Interviewer: The target is a DUF2750 domain-containing protein from Thermomonosporaceae: MTDLPQVHPTRRVRTPTGEIIQVDVGMADLVQALWAKGYTTLMCCQDAGEAIRGGATRIPPERWERYAAFYDGFAWLTMPVADMQRLVALTADLAEGNGWAPNIRIRPTGPTEFASLHFPARQIDEVIRRLDV

The starting design is an 83-residue minibinder: MRRKRRVYIVVNQLGEDVYMFNGELVEDGKVNWLTVILDKEEKEIIFILFYNGETTEKTYPSTLTEDEAYSLFLKLFLKIIKQ

A model of the two together, with the target as the first chain:
Amino acid sequence: MTDLPQVHPTRRVRTPTGEIIQVDVGMADLVQALWAKGYTTLMCCQDAGEAIRGGATRIPPERWERYAAFYDGFAWLTMPVADMQRLVALTADLAEGNGWAPNIRIRPTGPTEFASLHFPARQIDEVIRRLDV
Amino acid sequence: MRRKRRVYIVVNQLGEDVYMFNGELVEDGKVNWLTVILDKEEKEIIFILFYNGETTEKTYPSTLTEDEAYSLFLKLFLKIIKQ
């Protein structure tokens, strides 16, 4: 979607393939740490609840309040299924009791599918520390 | 050389029994996409299509399971990408 409003401030970062993209400032260190460890990411957001309430979503407006509530305080990202499985395994102890919810679907056919994950935004720095081992 | 295109599918939850399936086709600088939301709490399925610059939204009553809704989403999205 090309015309969604920008809800969070962003900064420019360079991907491993040399492309310059805009990333939410709260997620920029994390995605760079992920890339440095060989993970691929597609999309990310520092607070998906704020994004939905602000209209940075394809969800119809009459549903924003209810669906945003599910994500309040949660960062969100997408990556290929294998990468997400590795990330979830690395962070399993952080996830316990903290509302992590990976949505991992493995399909043998069809278009490329990415897994999604939401996790507490307050845990972003701890995830970065786990990647730094 | 034929046209360049990228195709994505992303699946999310929006609640314990609320699922969102997103499919996006980027082709020659144009974006077309389909979003399907299965809201099992409200017993509805919502289709949102952005095609050739126009958005269409339809909501229907639904008792589909997550897997049934995903299969329907994929069937519809494959029609979009084959055009």

How does it sit?

Designer: Its first strand pairs with the target backbone around Phe114. Its sheet covers target Ile59, Pro60 and Tyr67, with acidic side chains meeting target Arg58, Arg63 and Arg66. Its helix faces target Arg105 and Arg107. All these structures, and every effect on binding, are computed rather than measured.

Interviewer: The first trial makes Gln13→Pro, Ile46→Met, Glu66→Trp and Tyr70→His in the binder. The old residues touch target Phe70 and Tyr71, Arg63, Arg105, and Arg105, Arg107 and Glu113, respectively. Does binding improve or worsen?

Designer: It is predicted to improve, so all four carry forward. Met46 adds target Pro60, while His70 keeps the hydrogen bond to target Glu113. Binder Val11 gains a backbone hydrogen bond to target Asn103, suggesting a better-seated strand, though no single substitution can take credit.

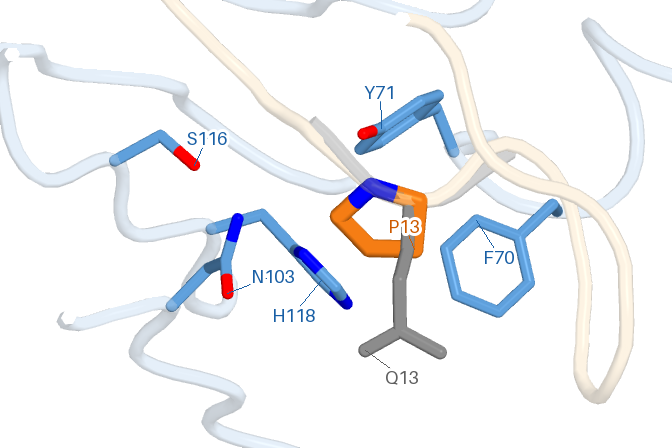
Gln13→Pro near target Phe70, Tyr71 and Asn103, with the old side chain gray, the new orange and target residues blue. In every panel, a dashed line is a polar contact in that particular model; a bond that most other predictions lack is treated as absent in the text.

Interviewer: Met20 rests on target Ile59, and Trp66 on target Arg105. Do Met20→Ile and Trp66→Glu make a better or worse binder?

Designer: A better one, by prediction, and now the best design so far. Ile20 also reaches target Tyr67, and Glu66 restores its salt bridge. Either may help.

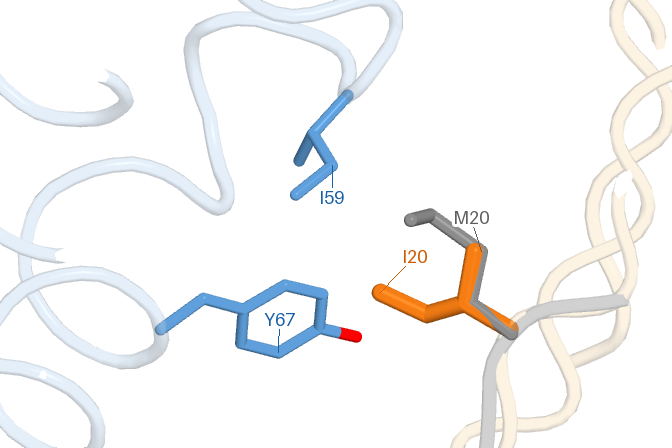
Met20→Ile beside target Ile59 and Tyr67.

Interviewer: Would Tyr8→Leu, Gly15→Val, Asn22→Glu and Glu66→Trp hurt its grip? Besides that bridge, they involve Tyr8's contact with target Leu42 and Phe114, and glancing contacts with target Phe70 and Arg58.

Designer: Yes, predicted binding weakens greatly. Leu8 loses target Leu42 and Trp66 loses the bridge. Val15 against target Phe70 and Glu22 against target Met1 apparently cannot compensate.

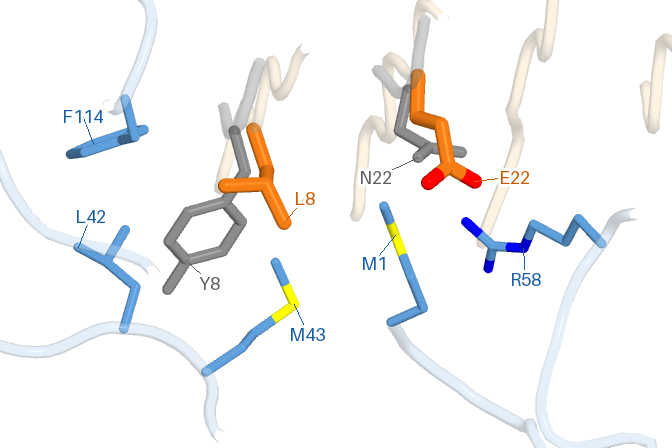
Tyr8→Leu and Asn22→Glu near target Met1, Leu42, Arg58 and Phe114.

Interviewer: What's the likely effect of Asp39→Trp, Glu41→Arg, Glu44→Arg and Glu66→Tyr? These acids pair with target Arg63, Arg66 and Arg105.

Designer: A large predicted loss, with no reliable placement of the binder. Removing four acids and adding two positive charges probably suits this arginine-rich surface poorly.

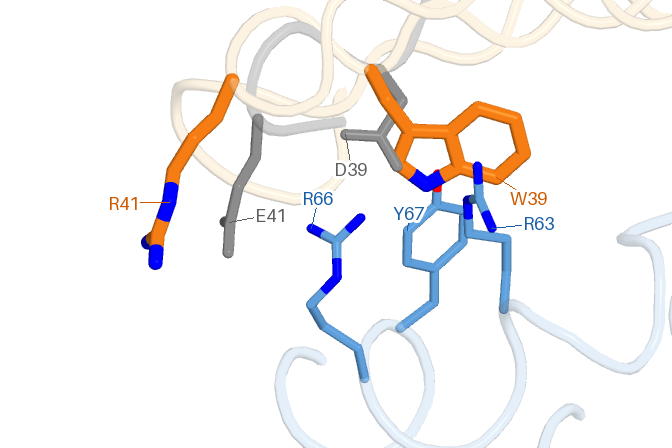
Asp39→Trp and Glu41→Arg, laid onto the earlier pose near target Arg63, Arg66 and Tyr67.

Interviewer: Val18 touches target Tyr67, and Glu66 pairs with target Arg105. Do Val18→Ala and Glu66→Asn improve or worsen binding?

Designer: They worsen it in the model. Ala18 still reaches the tyrosine, but Asn66 has no lasting contact. The missing charge pair and smaller nonpolar surface could both matter.

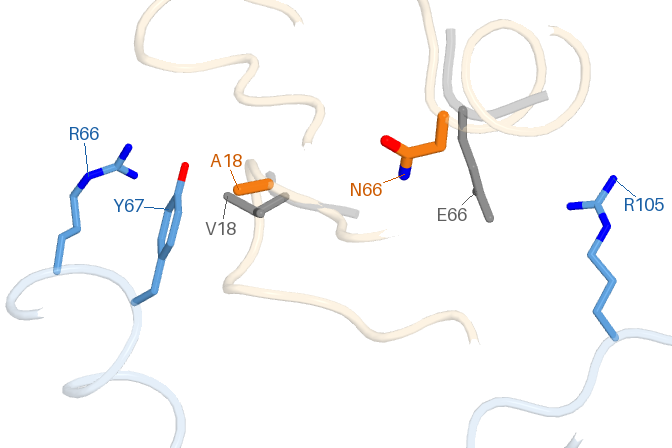
Val18→Ala and Glu66→Asn with target Tyr67 and Arg105.

Interviewer: Is the binder better or worse with Val10→Lys, Tyr19→Leu and Gly53→Trp? Val10 lies against target Thr78 and Phe114, Tyr19 grazes target Arg105, and Gly53 has no regular partner.

Designer: Far worse, by prediction, and its position becomes uncertain. Lysine may bury a charge, or losing glycine may strain the binder's loop.

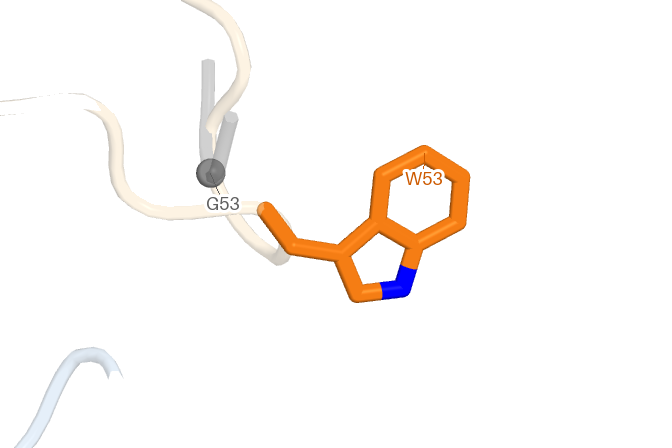
Gly53→Trp laid onto the earlier pose, with no target residue close enough to draw.

Interviewer: Would Tyr8→Phe, Glu42→Tyr and Glu44→Asp hurt? Tyr8 covers target Leu42 and Phe114, while the acids pair with target Arg66 and Arg63.

Designer: Yes, binding is expected to weaken. Phe8 and Asp44 keep their partners, but Tyr42 leans on the arginines without a salt bridge. Binder Ile20 and Met46 also lose some packing, so the cost may be shared.

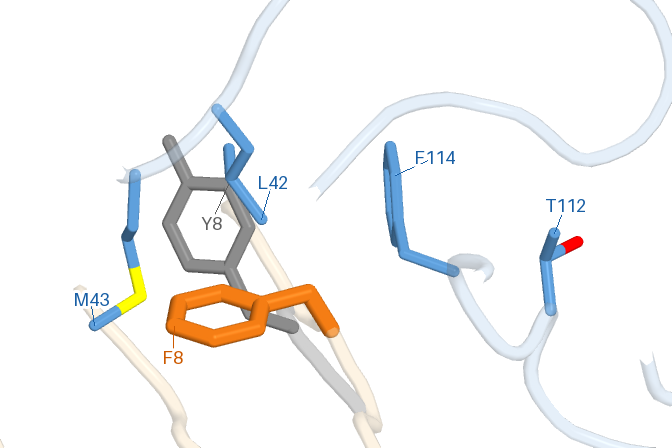
Tyr8→Phe beside target Leu42 and Phe114.

Interviewer: What should follow from Val7→Phe, Val18→Ile, Glu42→Asp and Leu74→Ile? In order, the originals brush target Phe114, touch Tyr67, bridge to Arg66 and touch Arg107.

Designer: Likely no real change in predicted binding, so they aren't kept. Phe7 reaches target Pro111 and Ile18 adds target Phe70, while the other two contacts persist. Packing lost elsewhere may offset the gains.

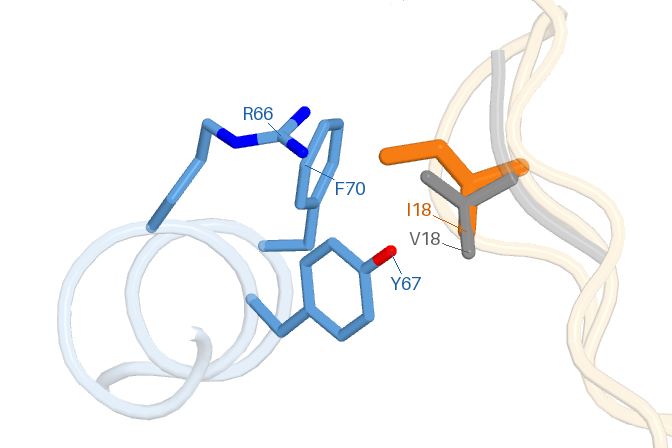
Val18→Ile near target Tyr67 and Phe70.

Interviewer: Do Phe50→Tyr and His70→Tyr improve or worsen things? Phe50 skims target Thr2, and His70 meets target Arg105, Arg107 and Glu113.

Designer: Neither; the prediction looks neutral. Tyr50 makes no consistent contact. Tyr70 hydrogen-bonds to target Arg107 and Glu113, but binder Leu74 leaves that arginine. Either ring seems acceptable at binder position 70, and histidine stays.

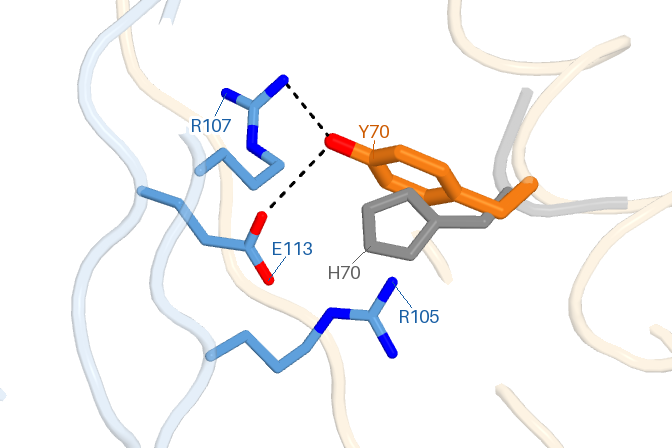
His70→Tyr among target Arg105, Arg107 and Glu113.

Interviewer: Do Ile9→Tyr, Val18→Pro and Glu66→Trp make a better or worse binder? Ile9 sits on target Pro111 and Glu113, Val18 on target Tyr67, and Glu66 bridges to target Arg105.

Designer: A much worse one, as computed, without a dependable pose. Proline lacks the backbone hydrogen used in strand pairing and may disturb the sheet, while tyrosine may crowd position 9.

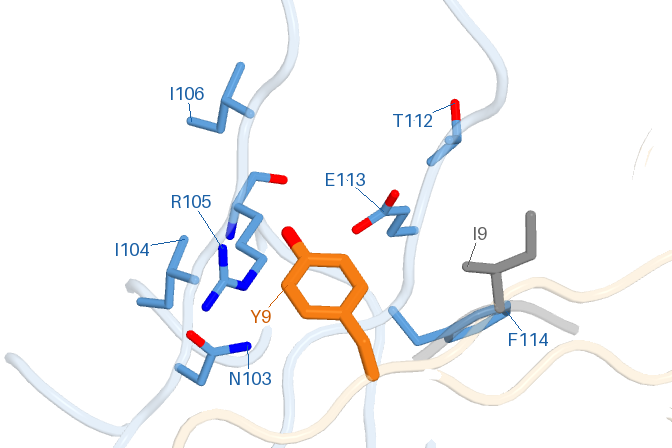
Ile9→Tyr laid onto the earlier pose near target Arg105, Glu113 and Phe114.

Interviewer: Would Asn12→Val, Val18→Pro and Trp33→Lys loosen the grip? Asn12 hydrogen-bonds to target Trp76 and Ser116; the others touch target Tyr67 and Arg58.

Designer: Yes, sharply, in the prediction, and no trustworthy arrangement emerges. Proline is again suspect, but valine's side chain cannot hydrogen-bond, and lysine could repel the arginine.

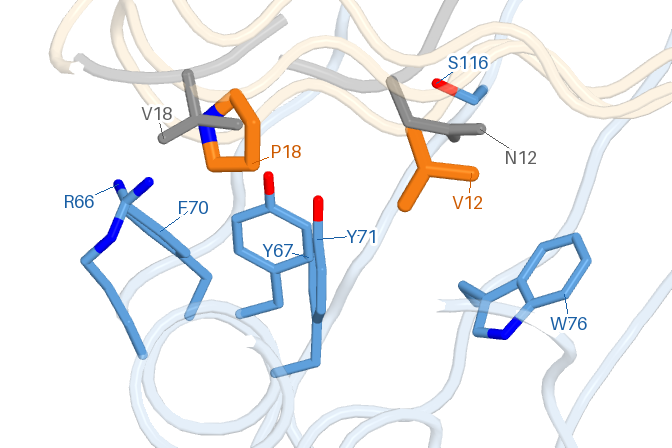
Asn12→Val and Val18→Pro with target Tyr67, Trp76 and Ser116.

Interviewer: What's the likely effect of Tyr8→Met and Phe50→Leu? Tyr8 rests on target Leu42 and Phe114, and Phe50 grazes target Thr2.

Designer: No real change is predicted, and neither is kept. Met8 retains both partners and adds target Met43, while Leu50 remains peripheral. A ring seems dispensable at position 8.

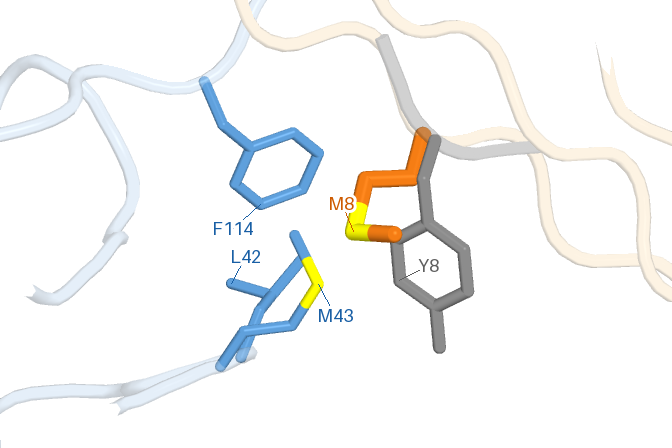
Tyr8→Met beside target Leu42, Met43 and Phe114.

Interviewer: Do Ile9→His, Leu14→Ile and Glu57→Asn help or harm? Ile9 touches target Pro111 and Glu113, Leu14 target Tyr67, Phe70 and Tyr71, and Glu57 target Pro60.

Designer: They harm modelled binding. Ile14 keeps its partners, while Asn57 scarcely reaches the proline. His9 hydrogen-bonds to target Pro111 and Glu113, but binder His70 loses its bond to that glutamate, so one bond may simply displace another.

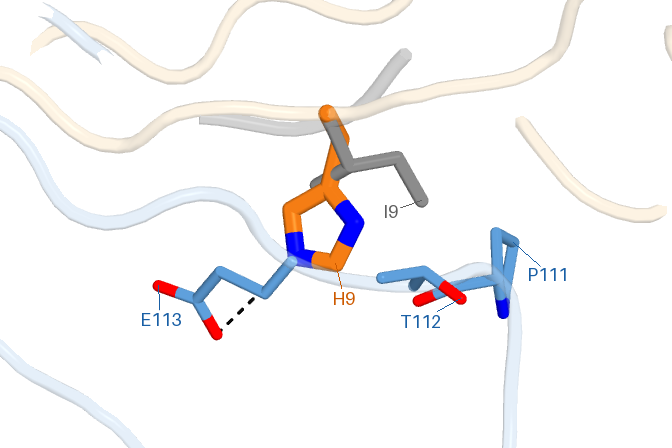
Ile9→His near target Pro111, Thr112 and Glu113.

Interviewer: Better or worse with Ile9→Arg and Ile48→Val? Ile9 also pairs with the backbone of target Phe114, and Ile48 touches target Pro60.

Designer: Far worse, by prediction. Val48 keeps its contact, but Arg9 loses the backbone pairing, and binder Tyr8 and Val11 shed contacts too. Arginine probably unseats this strand.

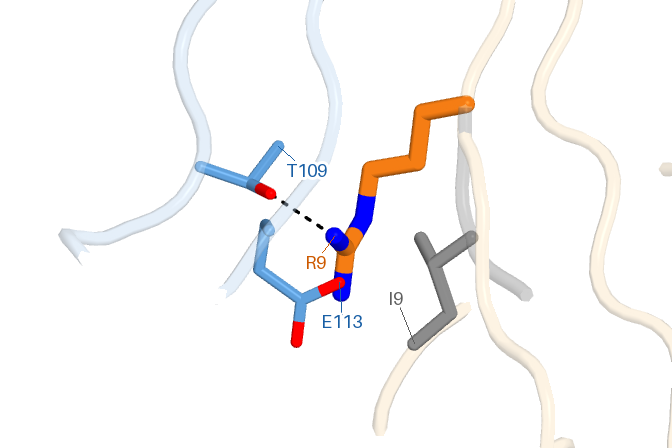
Ile9→Arg near target Thr109 and Glu113, with the old binder laid onto the new pose.

Interviewer: Would Glu24→Asp, Glu41→Lys and Met46→Ile hurt? The acids bridge to target Arg58 and Arg66, and Met46 covers target Pro60 and Arg63.

Designer: No, predicted binding improves, making this the best design so far. Asp24 and Ile46 keep those contacts. Lys41 lies against target Arg66, which loses its bridges to binder positions 41 and 42. The contacts don't explain the gain.

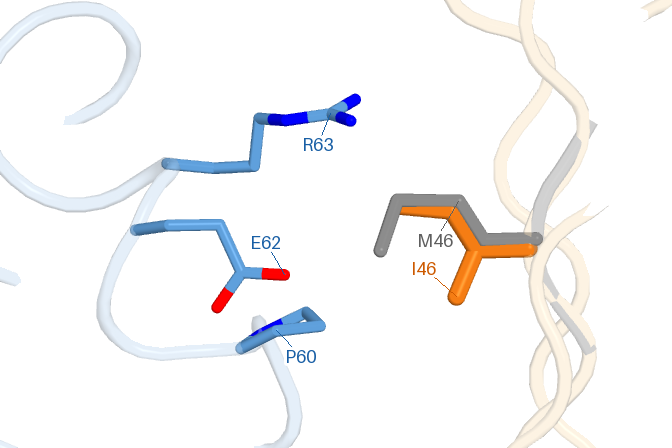
Met46→Ile beside target Pro60, Glu62 and Arg63.

Interviewer: What's expected from Leu14→Asp, Val18→Tyr, Glu57→Asn and Glu66→Gln? The first two sit in the aromatic patch around target Tyr67; the others meet target Pro60 and Arg105.

Designer: A large predicted loss. Tyr18 reaches target Tyr67 and Tyr71, but the other replacements make only faint contact, and binder Asn12 loses its bonds to target Trp76 and Ser116. Aspartate probably suits the aromatic patch poorly, and glutamine cannot form a salt bridge.

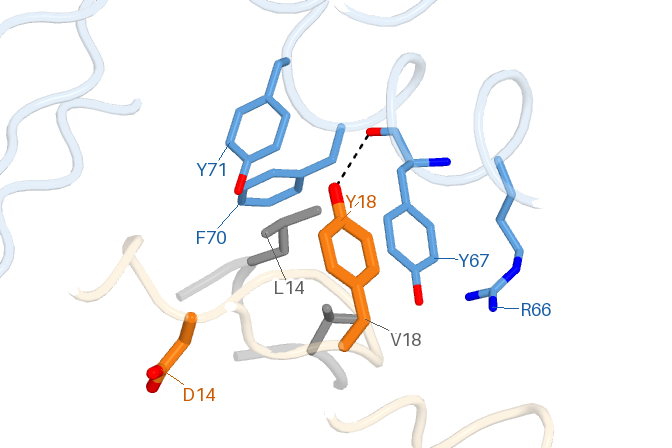
Leu14→Asp and Val18→Tyr near target Tyr67, Phe70 and Tyr71.

Interviewer: Which design is best overall?

Designer: The one carrying Gln13→Pro, Met20→Ile, Glu24→Asp, Glu41→Lys and Tyr70→His: MRRKRRVYIVVNPLGEDVYIFNGDLVEDGKVNWLTVILDKKEKEIIFILFYNGETTEKTYPSTLTEDEAHSLFLKLFLKIIKQ

It is predicted to bind far better than the start, with a confidently modelled interface.

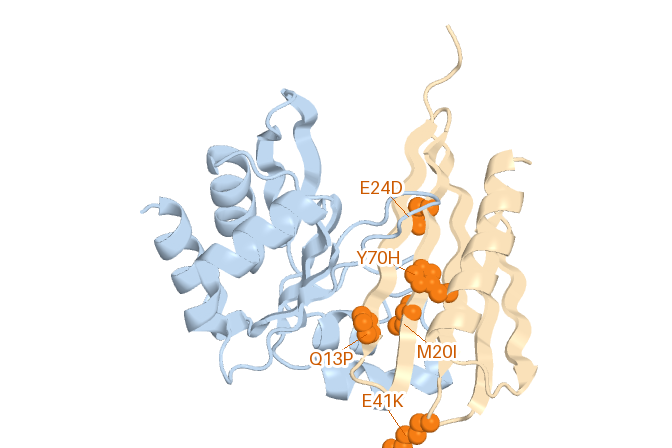
The final complex, with the target pale blue, the binder pale orange and side chains that differ from the start as orange spheres.

Interviewer: What does this target want from a binder?

Designer: The predictions favor a strand paired with the target backbone through binder Ile9 and Val11, with Asn12 hydrogen-bonding to target Trp76 and Ser116. They favor nonpolar side chains at binder positions 14, 18 and 20 around target Tyr67, and at 46 and 48 over target Pro60. Acids at binder positions 24, 39, 44 and 66 meet the target's arginines, and histidine or tyrosine at 70 bonds to target Glu113.

Because substitutions come in groups, individual blame remains an inference. Still, the predictions disfavor charges at binder positions 9, 10 and 14, rings at 9, proline at 18, and stripping the acids wholesale, although lysine is tolerated at loop position 41.